How can a small protein cover an oily patch when acidic side chains lie all around it? That is the problem posed by this site on a Zn finger protein from Clostridium.

Target sequence: MKKSILPIPTHLKNILIPKGDKNDEFFVAGDIACTCGNKEFSLSYLGAYENEIITLCEYEGVFYLAIECKCKECGKVHLIFDDNLHGWNGFVCGDESGFKGYEDFPMEKFKKLWRCPKCNDEHHEVSVAISSGGKEDFLENCEDTEFSEEDWVNAFSWITISTRCTNCGFIDETWIDYETM

The binder is a 68-residue miniprotein that meets the site with a helix and a strand.

Starting sequence: SEIEVIIFLEDNDDEWEYEIFFYDEDGQVVMSTDVTIPKDEDDDDVNEGKIMRFFKFVRNIARQLARR

A model of the two together, with the target as the first chain:
Amino acid sequence: MKKSILPIPTHLKNILIPKGDKNDEFFVAGDIACTCGNKEFSLSYLGAYENEIITLCEYEGVFYLAIECKCKECGKVHLIFDDNLHGWNGFVCGDESGFKGYEDFPMEKFKKLWRCPKCNDEHHEVSVAISSGGKEDFLENCEDTEFSEEDWVNAFSWITISTRCTNCGFIDETWIDYETM
Amino acid sequence: SEIEVIIFLEDNDDEWEYEIFFYDEDGQVVMSTDVTIPKDEDDDDVNEGKIMRFFKFVRNIARQLARR
């Protein structure tokens, strides 16, 4: 019997519902539900879409990949992942990225709505899987830093975001499949 | 499903200029891109971080292209 599962990263704590029997101390996966309980979202991304993949885009020497979902029922927006804020890249190494926040970033120009490639509908159910090197790995690499011990839950090394179109049922199990380290 | 990557670098005083080509198993270019990364005058750690992010960028593209 497993005694623990990987703690959910702070920004997902209230919306990721763990599910399945593969969760362990290095891996957690589950479904996204809005704080209102609804599970249908429109998805927006900051990144590049080319050759049927979403990956980083570049603006003024800085790289961006971010995923938001907006609840169909209550309209609340949830940030699922931002490579400049989350995981090893954003949370641990963010000061060394050149990223200076979104204050002067032309967000409305670069944020794009995702539509199902089969039926063009905008609404999806969303699942997320997170992998981590674990607490000991974090402590060994961040010992003499300003991070506290419990910050390790935010230092994940891989995120997978899966979608299911709620109109036609099309599933993309690796819509985003990204190494943050 | 193998992707080969060729990167060209011009290392100037104030910036790195990269040109990246991604090739499939048949030798066809399936994607190419240009990236110019400005150097920070007084922050070697940020300069190193920008380079690490660039290589992560390239690796993630290659991985995604190989999968799809």

All structures and outcomes here are computed, and none has been confirmed by experiment. Mutations are always in the binder, and each design is compared with the current lead, initially the starting sequence.

Is complex formation favoured or disfavoured by G49H/Q64R? On the binder helix, G49 grazes target E96, while Q64 rests on target I53 and hydrogen-bonds to the target backbone at D177.

Prediction: Strongly disfavoured. H49 bonds to the target backbone at E96, and R64 at T174 and W175, while binder R68 loses target I53. These contacts do not explain so large a setback.

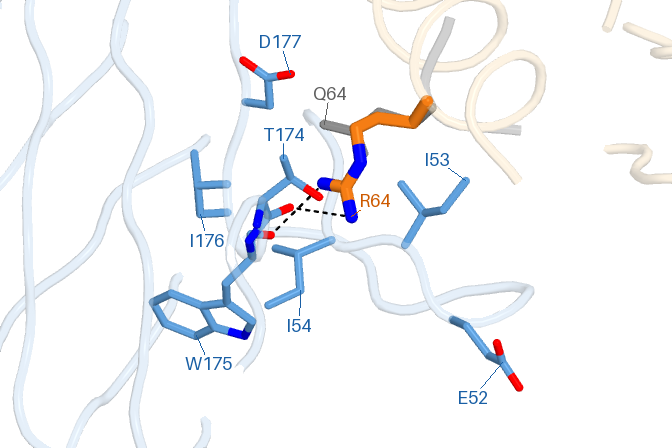
Q64R near target I53, T174, W175 and D177, with the old side chain gray, the new one orange and target residues blue. The close-ups each come from a single predicted structure, whose polar contacts are dashed; some don't hold up in repeat predictions, and the text doesn't count them.

Does R53M/F57E damage binding? Both helix residues lie against target F63. R53 also hydrogen-bonds to target N84 and N89, and F57 touches target L56.

Prediction: It does; binding suffers badly. M53 keeps only target N89. E57 bonds to target Y178 but sits against target L56 and F63, close to D83. Burying a carboxylate beside another acid is probably costly.

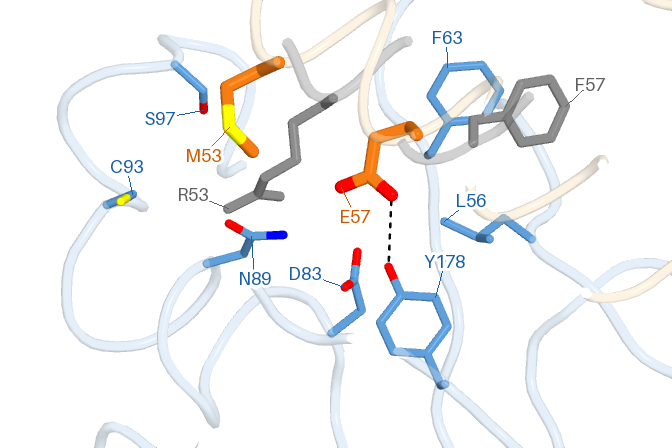
R53M/F57E with target L56, F63, D83, N89 and Y178.

Is the R53M/F57L variant a weaker or stronger partner? Again, R53 starts out contacting target F63, N84 and N89, and F57 contacts target L56 and F63.

Prediction: Stronger, it appears, and this becomes the current lead. M53 nestles among target L56, F63, N89 and S97, while L57 meets target L56, C57 and F63. The previous design also had M53, so leucine versus glutamate at 57 separates the two, suggesting that this spot prefers a nonpolar side chain.

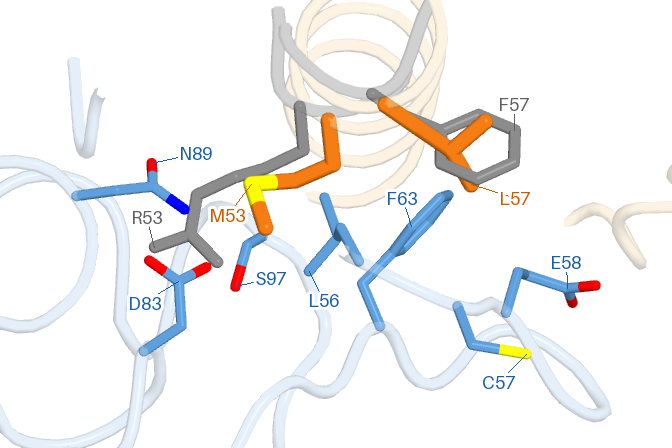
R53M/F57L with target L56, C57, F63, N89 and S97.

Does V30T/Q64S impair binding? On the binder strand, V30 makes a backbone hydrogen bond to target N51. On the helix, Q64 leans on target I53.

Prediction: Yes, binding is impaired. Both contacts survive, but binder K50 loses target F63 and binder M53 loses target S97. Serine may cover target I53 less well, though the two mutations cannot be judged separately.

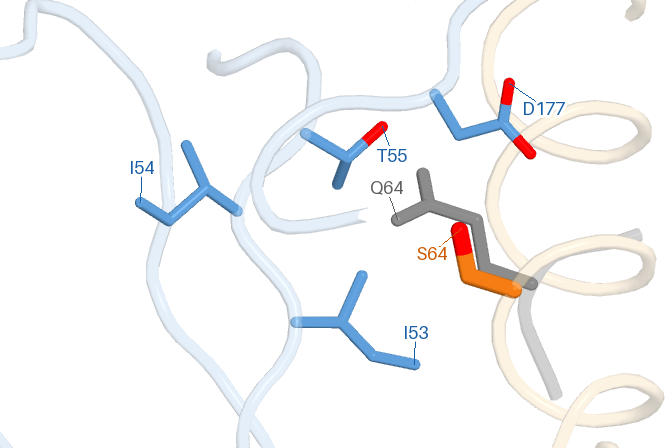
Q64S with target I53, I54, T55 and D177.

Is complex formation favoured or disfavoured by D45E/Q64R? Early in the helix, D45 only brushes target E96. Near the far end, Q64 rests on target I53.

Prediction: Favoured, and both mutations join the current lead. R64 keeps target I53, reaches target D177 and bonds to the target backbone at T174. E45 lies near the like-charged target E96, so arginine seems the likelier contributor. Yet Q64R fared badly alongside G49H, so any benefit apparently depends on context.

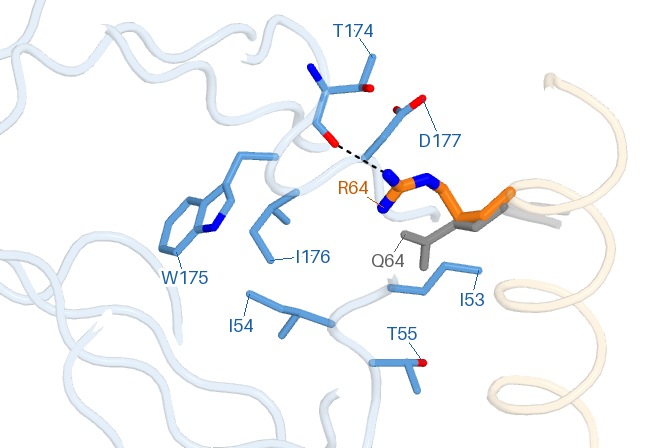
Q64R with target I53, T174 and D177.

Does R63D/R64T damage binding? Helix residue R63 lies on target W158 and forms a salt bridge with target D177. Its neighbour R64 contacts target I53, T174 and D177.

Prediction: It does, severely. D63 faces the like charge of target E179, and T64 retains only target I53. Removing positive charges and adding an acid probably sets the helix against this acidic strand.

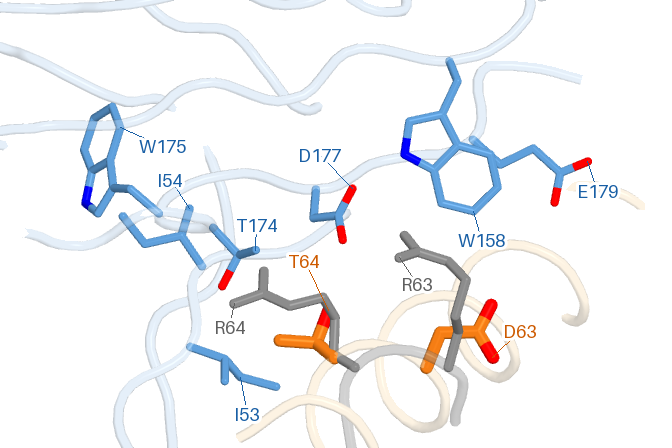
R63D/R64T with target I53, W158, D177 and E179.

Is the V46T/N60Y variant a weaker or stronger partner? In the helix, V46 skims target D95, E96 and G98, while N60 touches target Y178 and hydrogen-bonds to the target backbone at E179.

Prediction: Much weaker, it appears. T46 stays peripheral. Y60 trades the E179 bond for one to the target backbone at I54 and presses on target T55, L56 and Y178. Binder K56 loses its salt bridge to target D83, hinting that the bulky ring disturbs its neighbours.

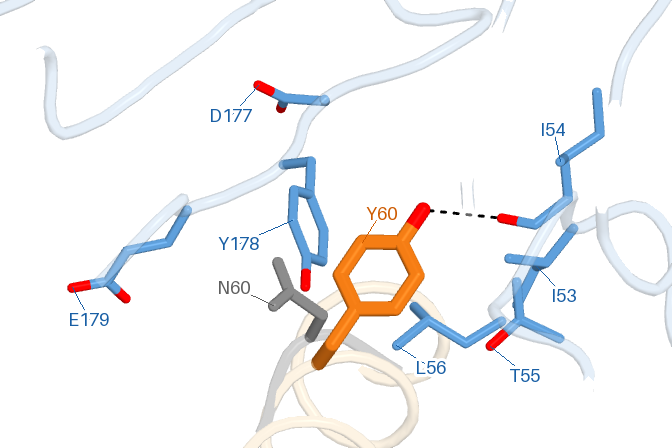
N60Y with target I54, T55, L56, Y178 and E179.

Does V35Y/P38S impair binding? On the strand, V35 sits against target E58 and F63, and P38 against target E60 and G61.

Prediction: Yes, binding is greatly impaired. Y35 keeps the same partners, but S38 hardly reaches the target loop. Losing proline's snug, rigid ring may matter, as may tyrosine's bulk.

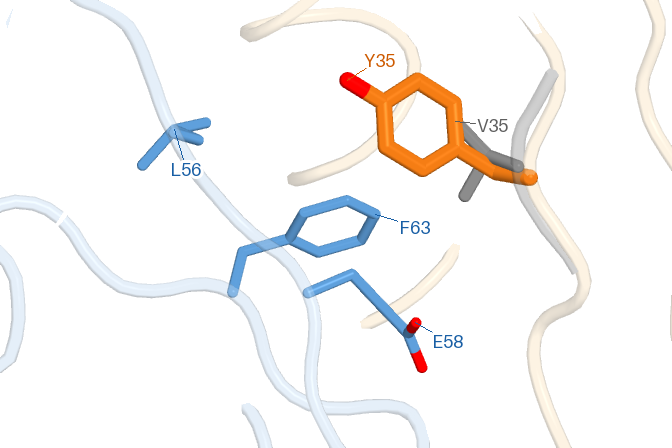
V35Y with target L56, E58 and F63.

Is complex formation favoured or disfavoured by F54H/R59H? Helix residue F54 has only glancing contact with target F63. R59 pairs with the charge of target E179 and bonds to the target backbone at M181.

Prediction: Heavily disfavoured. No reliable arrangement of the complex emerges, so new contacts cannot be read. Histidine, shorter and mostly neutral, is plausibly a poor substitute in arginine's salt bridge.

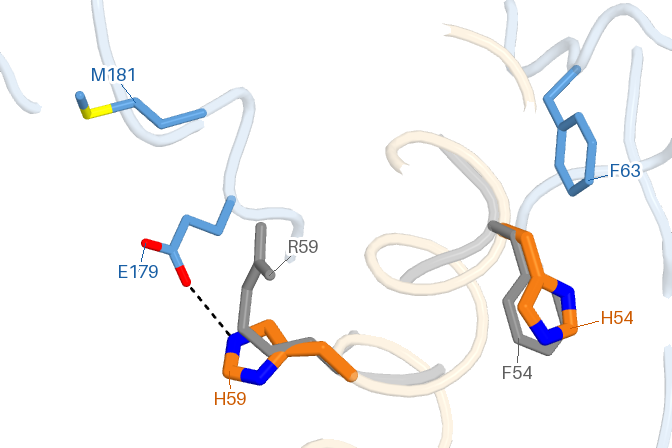
F54H/R59H with target F63, E179 and M181.

Does T33D/N60S damage binding? Strand residue T33 hydrogen-bonds to target E50, while helix residue N60 contacts target Y178 and the backbone of E179.

Prediction: It does; binding suffers greatly, and the binder's placement becomes uncertain. Aspartate might repel target E50, and serine might be too short to preserve asparagine's backbone bond.

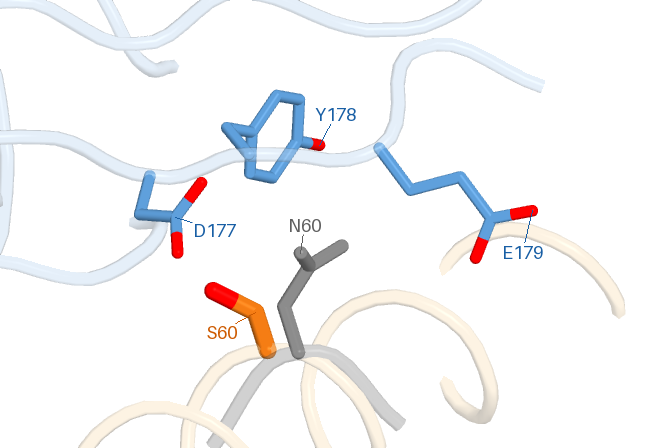
N60S with target D177, Y178 and E179.

Is the I37N/K56H variant a weaker or stronger partner? Strand residue I37 touches target F63. Helix residue K56 forms a salt bridge with target D83 and contacts target Y178 and T180.

Prediction: Far weaker, it appears. N37 scarcely meets target F63. H56 contacts target Y178 through M181 but lacks the salt bridge. Its new hydrogen bonds probably cannot offset the lost charge pairing and nonpolar contact.

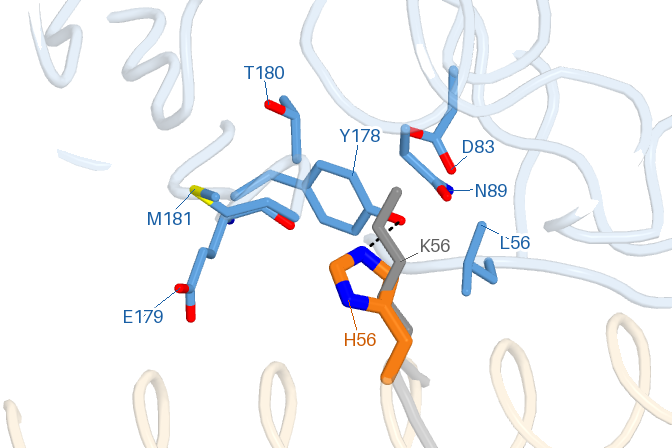
K56H with target D83, Y178, E179, T180 and M181.

Does V46Y/R64Y impair binding? On the helix, V46 lies at the fringe of target D95, E96 and G98, while R64 spans target I53, T174 and D177.

Prediction: Yes, sharply. The binder shifts, with Y46 on target K100 and Y64 on target E50 and N51. Binder V30 and M31 lose their hold on that same E50 and N51 region, suggesting that the new rings displace the strand.

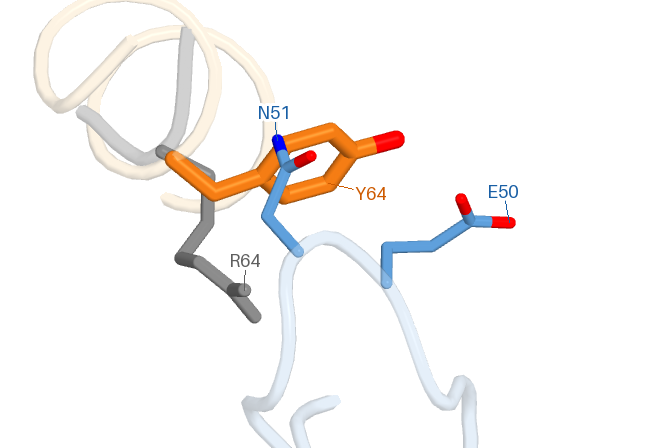
R64Y with target E50 and N51, the old binder overlaid on the new pose.

Is complex formation favoured or disfavoured by G49H/R67K? Both helix residues make only faint contact, G49 with target E96 and R67 with target D177.

Prediction: Favoured, and the current lead takes both. H49 hydrogen-bonds to target N89 and rests on target S97, while K67 forms a salt bridge with target D177. Either could help by securing its part of the helix. H49 and R64, unfavourable together in the starting sequence, now coexist, so the surrounding mutations seem to matter.

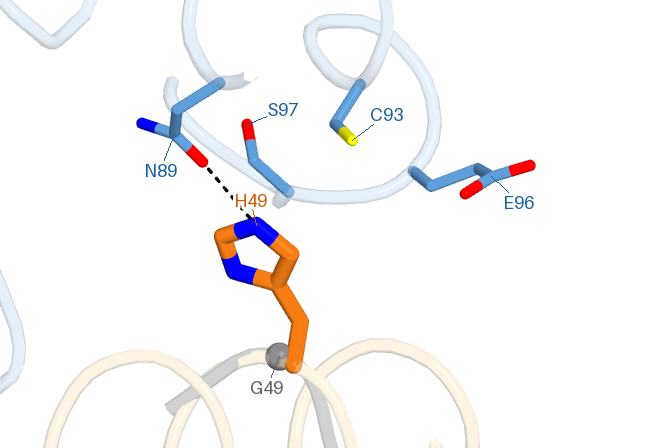
G49H with target N89, C93, E96 and S97.

Does F54G/R63F damage binding? In the helix, F54 just grazes target F63, while R63 lies on target W158 and holds target D177 through a salt bridge and a backbone bond.

Prediction: It does; binding suffers. The new phenylalanine touches target W158 and E179 but gives up D177, and G54 remains marginal. The lost charge pair may be responsible, or glycine may loosen the helix.

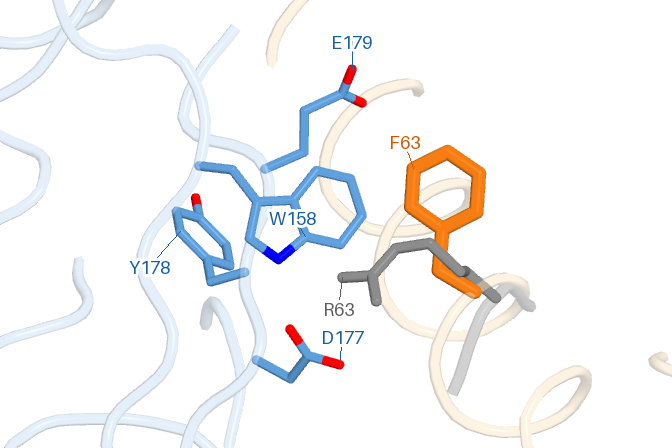
R63F with target W158, D177 and E179.

Is the E45F/M53F variant a weaker or stronger partner? Helix residue E45 touches the like-charged target E96, and M53 fits among target L56, F63 and N89.

Prediction: Much weaker, it appears, and the modelled complex is too uncertain to show why. A rigid ring may not fit where flexible methionine does, but E45F could also contribute.

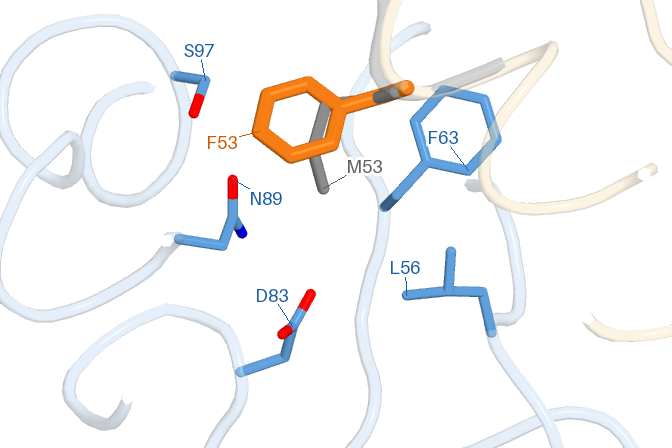
M53F with target L56, F63 and N89.

The best design overall carries D45E/G49H/R53M/F57L/Q64R/R67K. It is predicted to bind far better than the starting sequence, with a confidently modelled interface.

Final sequence: SEIEVIIFLEDNDDEWEYEIFFYDEDGQVVMSTDVTIPKDEDDDEVNEHKIMMFFKLVRNIARRLAKR

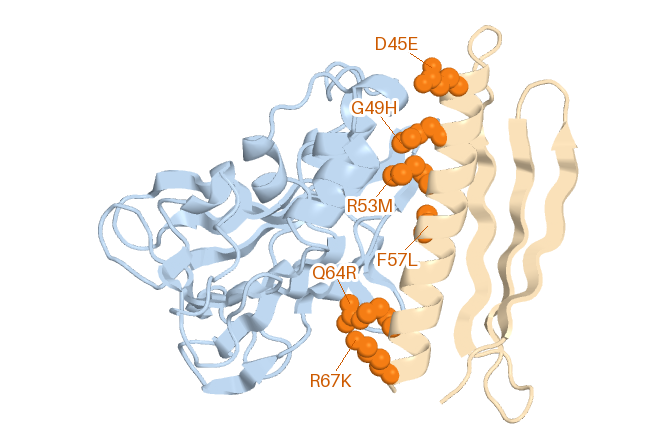
The final complex, with the target pale blue, the binder pale orange and side chains that differ from the start as orange spheres.

The predictions favour a nonpolar centre, with binder M53, L57 and I37 over target F63, and binder I61 and L65 on target T55 and I53. Around it they favour long, positive side chains: binder K56 toward target D83, R59 toward target E179, and R63, R64 and K67 toward target D177. Binder N60 and H49 supply hydrogen bonds, while the V30 backbone and P38 ring hold the strand against the target.

Designs fare worse when they put acids at binder positions 33, 57 or 63, remove the positive charge at 56, 59 or 63, or add large aromatic rings at 35, 53, 60 or 64. Because the mutations come in pairs, most of these preferences are inferences. The clearest is for leucine over glutamate at binder position 57.